Minibinder designs against a ParE-like toxin

The target is a bacterial ParE-like toxin domain-containing protein of a type II toxin-antitoxin system.

Target sequence: MTKITNILQTPTFKKAVKKLHKNQKTDLDNAIRALMEDPHLGEQKKGDLFFLRVHKFKMVKQLTLLGYSYEDGTVTLELIALGSHENFYRDMKKIY

Starting binder sequence: EVLREETIEVPSGVIVLINQRPLEAAPPPSRTKRPVEDLEGRPVWVERINFRARGYGYTIAAQWPATPAAEREAKALIRRLIREARQ

Every structure described here, and every gain, loss or tie in binding, is a computational estimate rather than a measurement.

1. The starting binder is the first parent, and the edit is R to N at position 48. This strand arginine lies against target F51 and E71, forming a salt bridge with the latter. Is the design predicted to bind more strongly or more weakly than the parent? Result: More weakly, so the parent stays. N48 makes no lasting contact, probably because a short, neutral side chain supplies neither arginine's reach nor its charge.

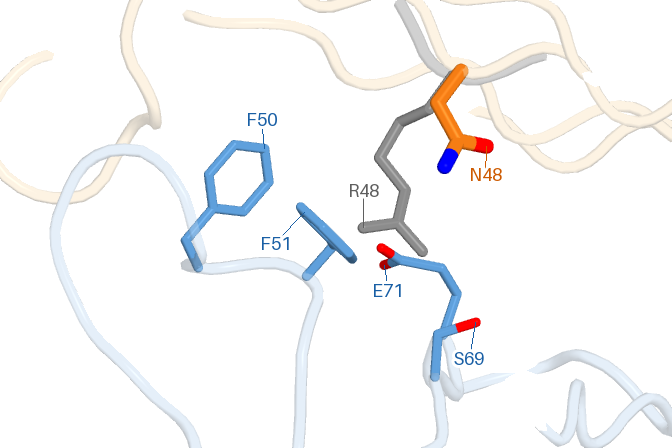
R to N at position 48, with the old side chain gray, the new one orange, and target F50, F51, S69 and E71 blue. Here and below, any dashes link polar atoms that lie close in one sampled model; the discussion ignores those that don't recur across predictions.

2. The edit is E to R at position 40, a loop site with no stable hold on the target. What verdict describes the predicted effect on binding? Result: None. R40 also stays free of the target, which may be why the charge reversal matters little. The parent is kept.

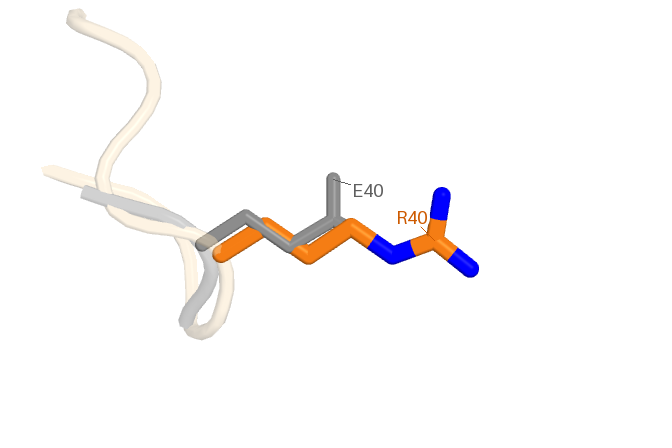
E to R at position 40, with no target residue near enough to draw.

3. The edit is V to I at position 46, where the strand valine grazes target L8 and E78. Which word fits the predicted binding, stronger or weaker? Result: Neither; about equal. The larger isoleucine settles against both residues, and binder R34 gains a hydrogen bond to target Y96. These extra contacts bring no evident benefit, and the edit is dropped.

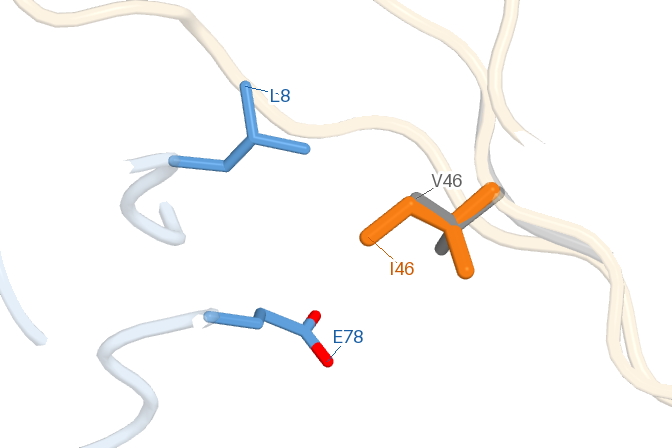
V to I at position 46, beside target L8 and E78.

4. The edit is S to A at position 30, a strand site that brushes target F50. Is this a stronger or weaker predicted binder than the parent? Result: Neither, about on par. A30 loses that touch, and binder Q63 comes away from target L8. The serine hydroxyl appears to contribute little, and the parent stays.

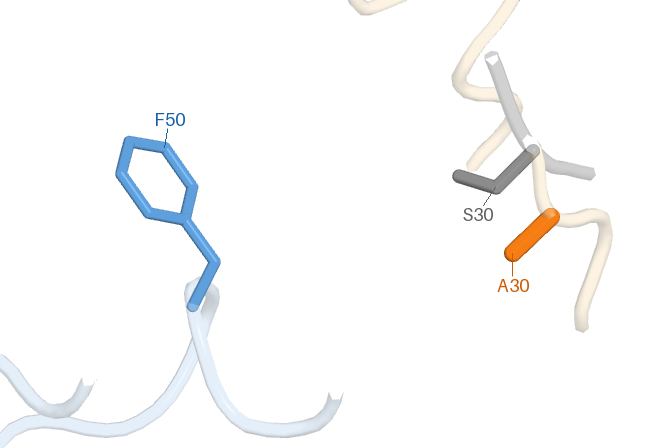
S to A at position 30, beside target F50.

5. Two edits share a strand: R to P at position 34 and D to K at position 38. R34 forms a salt bridge with target E78, while D38 skims target I7, L8 and Q9. What is the predicted consequence for binding? Result: Decline, and a large one. The design cannot be placed reliably on the target, so its contacts are unknown. Proline may distort the strand, or the charge reversal may be unfavorable, but the effects cannot be separated. Neither edit is kept.

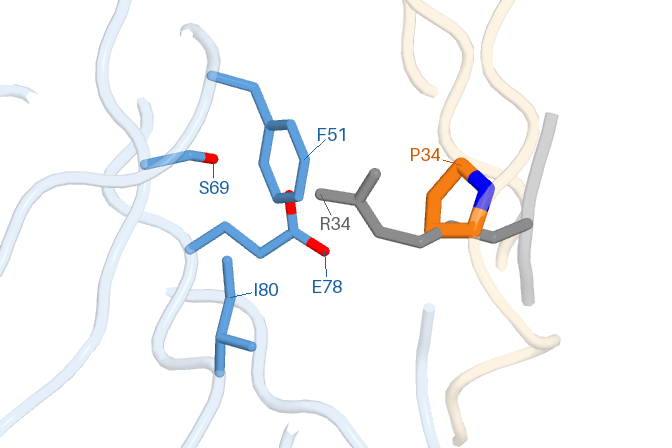
R to P at position 34, laid onto the parent's pose, with target F51, S69, E78 and I80.

6. The edits are L to D at position 23 and A to E at position 25, loop sites that do not steadily engage the target. Stronger or weaker: which describes the expected binding? Result: Neither; much the same. The new acidic side chains find no partner either, so their charges probably face solvent. The parent is unchanged.

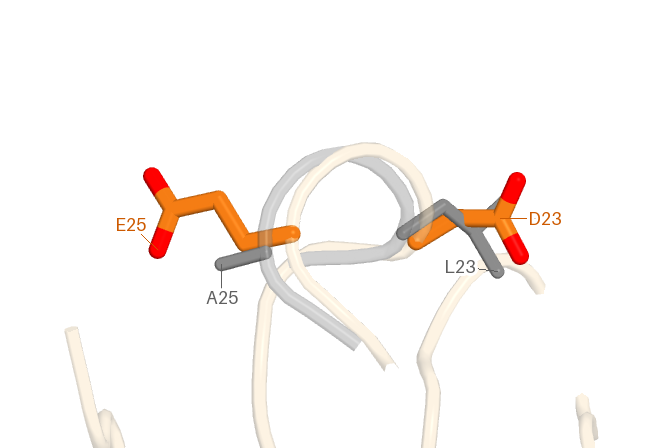
L to D at position 23 and A to E at position 25, with the parent laid onto the new pose and no target residue near enough to draw.

7. The edit is L to N at position 17, where the strand leucine rests on target loop residues G73 and T74. Is predicted binding stronger or weaker than the parent's? Result: Stronger. N17 still meets target T74 and hydrogen-bonds to the backbone of target D72, while binder N19 gains a hydrogen bond to target E71. An amide seems to suit this polar loop better than a hydrocarbon does. This design becomes the parent.

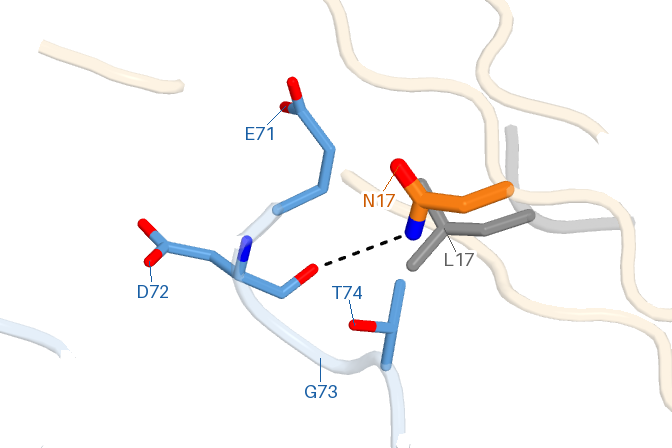
L to N at position 17, beside target E71, D72, G73 and T74.

8. The edit is Q to R at position 63. This strand glutamine sits against target L8 and T76 and hydrogen-bonds to T76. Which word sums up the computed change in binding? Result: Decline, by a wide margin. R63 touches both residues but loses the hydrogen bond, suggesting that the longer, charged group fits poorly. Binder N19 also loses its bond to target E71, although binder E37 gains packing against target K14. The parent stays.

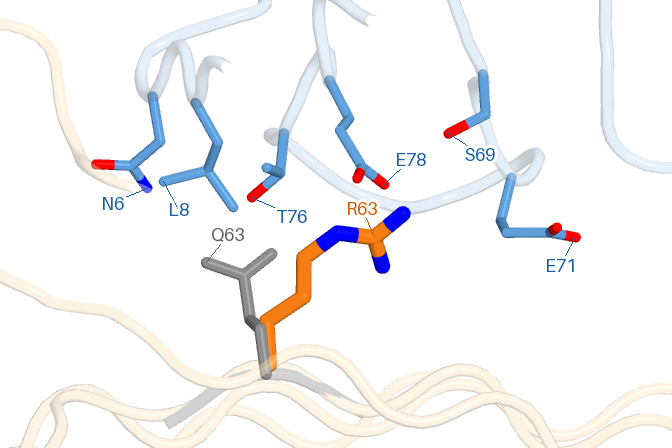
Q to R at position 63, among target N6, L8, S69, E71, T76 and E78.

9. The edit is P to W at position 35, a strand site that only just reaches target P11. Should the predicted binding be called stronger or weaker? Result: Weaker. W35 lies more fully against P11, so the contacts do not explain the loss. Proline's rigid ring may help shape this part of the binder, and it is retained.

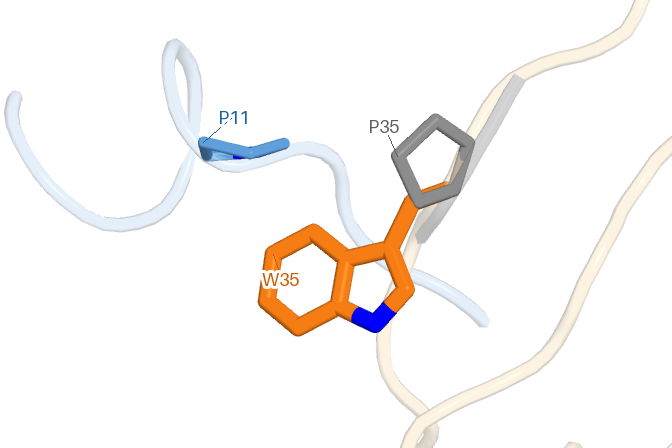
P to W at position 35, beside target P11.

10. The edit is V to Q at position 36, where the strand valine nestles against target L8 and T10. Is this design expected to bind more or less strongly than the parent? Result: Far less strongly. Q36 meets target Q9 and T10 but leaves L8. Losing that hydrophobic fit probably outweighs binder R48's new hydrogen bond to target S69 and salt bridge with target E78. Valine stays.

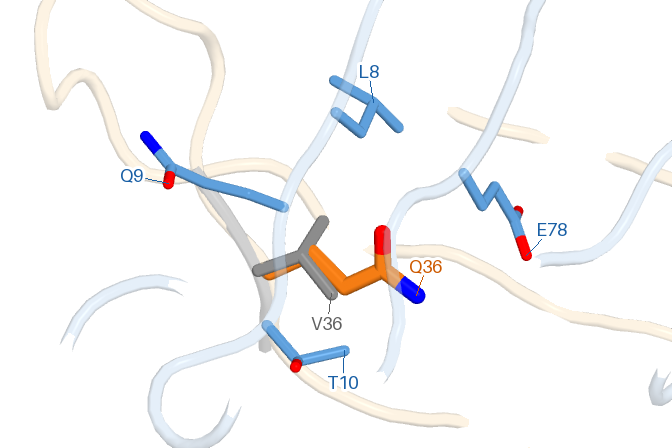
V to Q at position 36, beside target L8, Q9, T10 and E78.

11. The edits are V to R at position 10 and R to H at position 34, both on strands. V10 has no regular target partner, while R34 in this parent leans on and hydrogen-bonds to target Y96. What word captures the predicted effect on binding? Result: Improvement, and a large one. H34 hydrogen-bonds to target E78. R10 makes no steady contact, but on its strand binder E5, T7 and E9 gain packing against target G73, T74 and V75, respectively. Either edit, or both, could be seating the binder better. Both pass into the new parent.

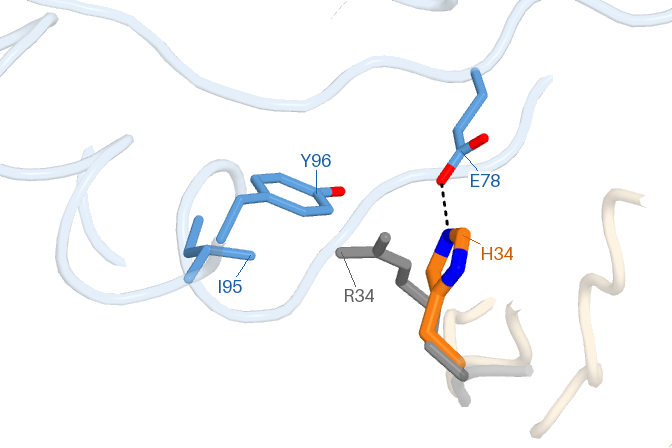
R to H at position 34, beside target E78, I95 and Y96.

12. The edit is V to P at position 36, whose valine now contacts target L8, Q9 and T10. Which fits the modelled binding, stronger or weaker? Result: Much weaker. P36 keeps only L8, and binder V2, E5 and T7 lose packing on the target's D72 to T74 loop, despite gains elsewhere. Proline lacks a backbone NH and may disturb the strand just where binder E37 pairs with target Q9. The edit is dropped.

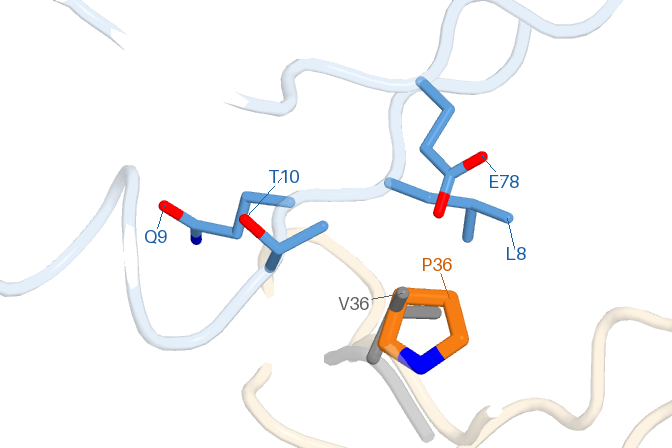
V to P at position 36, beside target L8, Q9, T10 and E78.

13. The edits are P to K at position 35 and L to V at position 39. P35 brushes target P11, and the loop residue L39 rests on target I7. Is the pair predicted to strengthen or weaken binding? Result: Weaken it greatly. Both new residues keep those contacts, but binder V2, E5 and I15 lose target D72, G73 and N6, respectively, while binder A61 regains target E71. The binder may shift as a whole, though neither edit can be singled out. The parent stays.

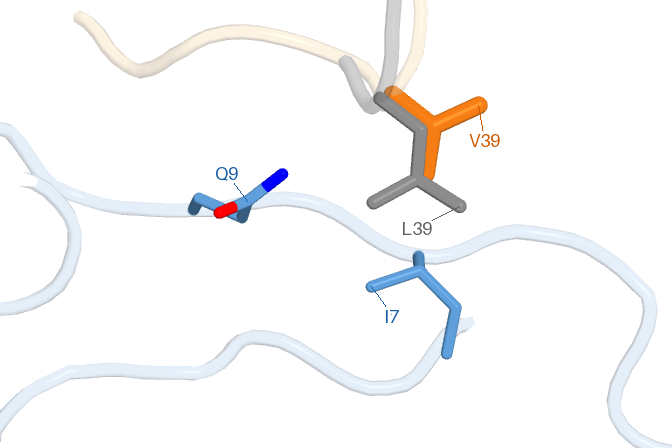
L to V at position 39, beside target I7 and Q9.

14. The edits are A to I at position 25 and L to I at position 39. A25 grazes target F50 in this parent, and L39 lies on target I7. What is the expected change in binding? Result: None. I25 has no lasting contact, I39 only skims target I7 and Q9, and binder N19 loses its hydrogen bond to target E71. These losses seem tolerable here, but neither edit is carried forward.

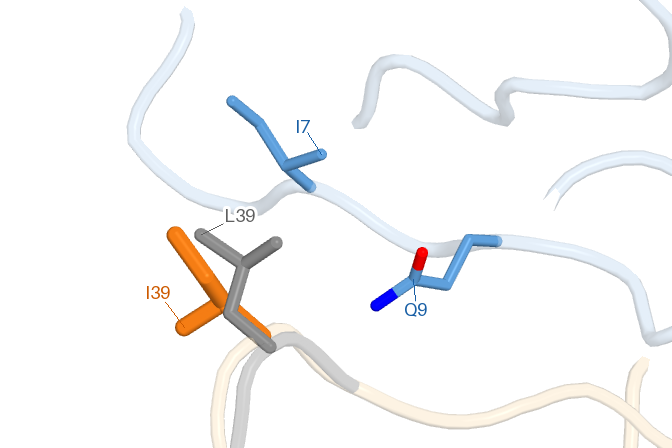
L to I at position 39, beside target I7 and Q9.

15. The edit is D to M at position 38, where the aspartate lightly touches target I7, L8 and Q9. Is stronger or weaker the word for the predicted binding? Result: Weaker, by far. M38 keeps those light contacts and adds target N6, so its own contacts offer no explanation. Farther away, binder V2, E5 and E9 lose target D72, G73 and V75. Aspartate may help set the shape of the strand's end, and it stays.

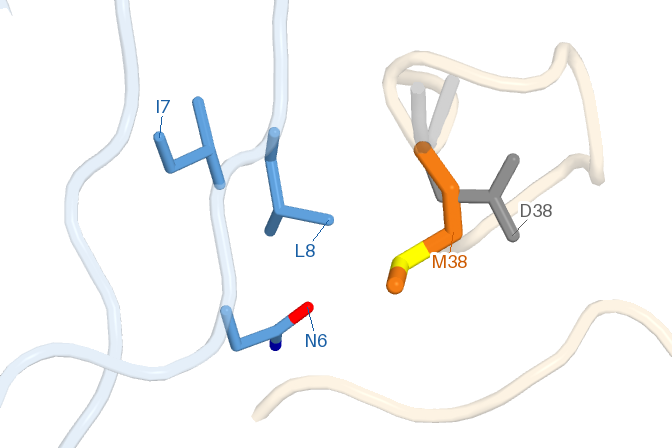
D to M at position 38, beside target N6, I7 and L8.

16. The edit is N to Q at position 19, a strand site that hydrogen-bonds to target E71. Is this a stronger or weaker predicted binder than the parent? Result: Much weaker. Q19 merely brushes target E71 and D72, and binder V2 and E5 lose their hold on that loop. Design 14 loses the same hydrogen bond without penalty, so the likelier cause is that the longer side chain upsets the fit. The parent is kept.

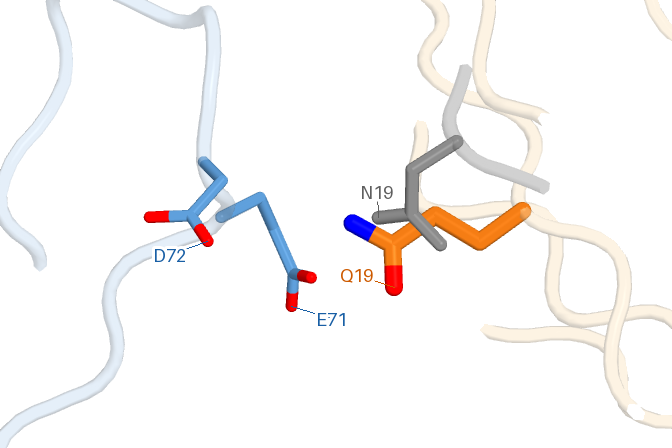
N to Q at position 19, beside target E71 and D72.

17. The edit is Q to L at position 63, where glutamine contacts target L8 and hydrogen-bonds to target T76. What word describes the computed effect on binding? Result: Decline, a steep one. L63 touches only T76 and cannot hydrogen-bond through its side chain, while binder T7 loses its bond to the backbone of target G73. As with arginine, the missing bond to T76 is a plausible cause. The edit is dropped.

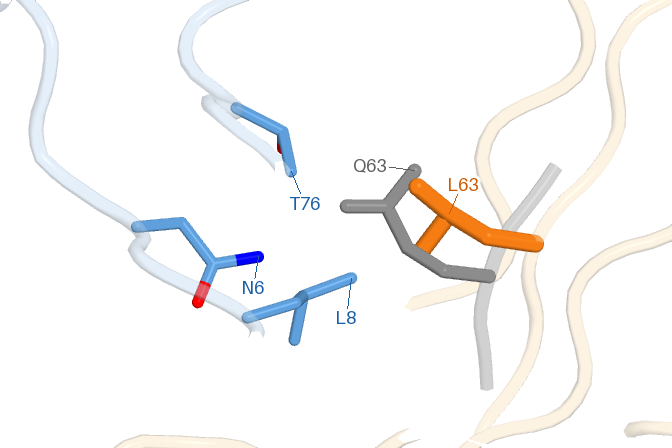
Q to L at position 63, beside target N6, L8 and T76.

18. The edit is Q to N at position 63, again replacing the glutamine that meets target L8 and T76. Which word suits the predicted binding, stronger or weaker? Result: Stronger. N63 keeps the L8 contact and the T76 hydrogen bond and adds a hydrogen bond to target N6, while binder V46 settles against target E78. The shorter amide seems better placed to bridge these two target strands. The edit is kept.

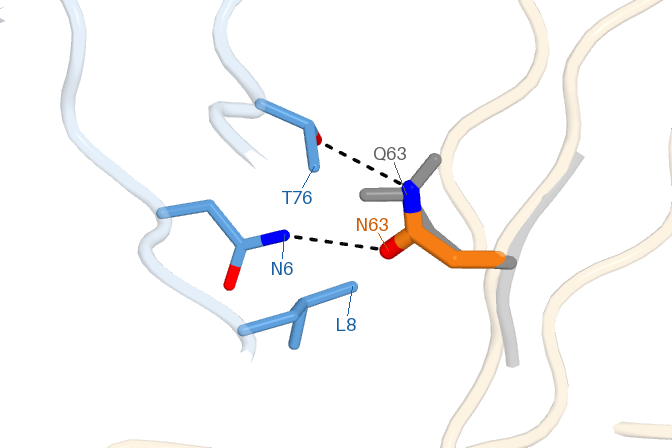
Q to N at position 63, beside target N6, L8 and T76.

Design 18 is the best overall, with a confidently modelled interface and far stronger predicted binding than the start. It carries V to R at position 10, L to N at position 17, R to H at position 34 and Q to N at position 63.

Final binder sequence: EVLREETIERPSGVIVNINQRPLEAAPPPSRTKHPVEDLEGRPVWVERINFRARGYGYTIAANWPATPAAEREAKALIRRLIREARQ

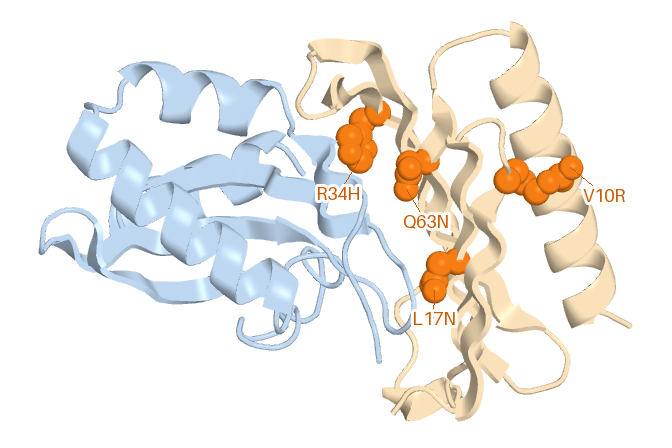
The final complex, with the target pale blue, the binder pale orange and the side chains that differ from the start as orange spheres.

The predictions favor short amides at the target's polar sites: binder N17 against the backbone of target D72, and binder N63 between target N6 and T76. They also prefer asparagine to glutamine at binder position 19. Along the target's I7 to T10 stretch, they favor a compact, hydrophobic valine at binder position 36. Beside it, binder E37 pairs backbones with target Q9 and forms a salt bridge with target K14, and binder L39 covers target I7.

Target E78 appears to want a long, positive partner in binder R48. It also hydrogen-bonds to binder H34, which is favored together with R10 but untested alone. Binder T7, R21 and P27, also untested, hold target G73 and T74, E71, and F50, respectively.

The predictions advise against asparagine at binder position 48, glutamine or proline at 36, and arginine or leucine at 63. They also favor leaving binder P35 and D38 alone, light as their contacts are, while the edits tried at 23, 25, 30, 40 and 46 offer no predicted gain.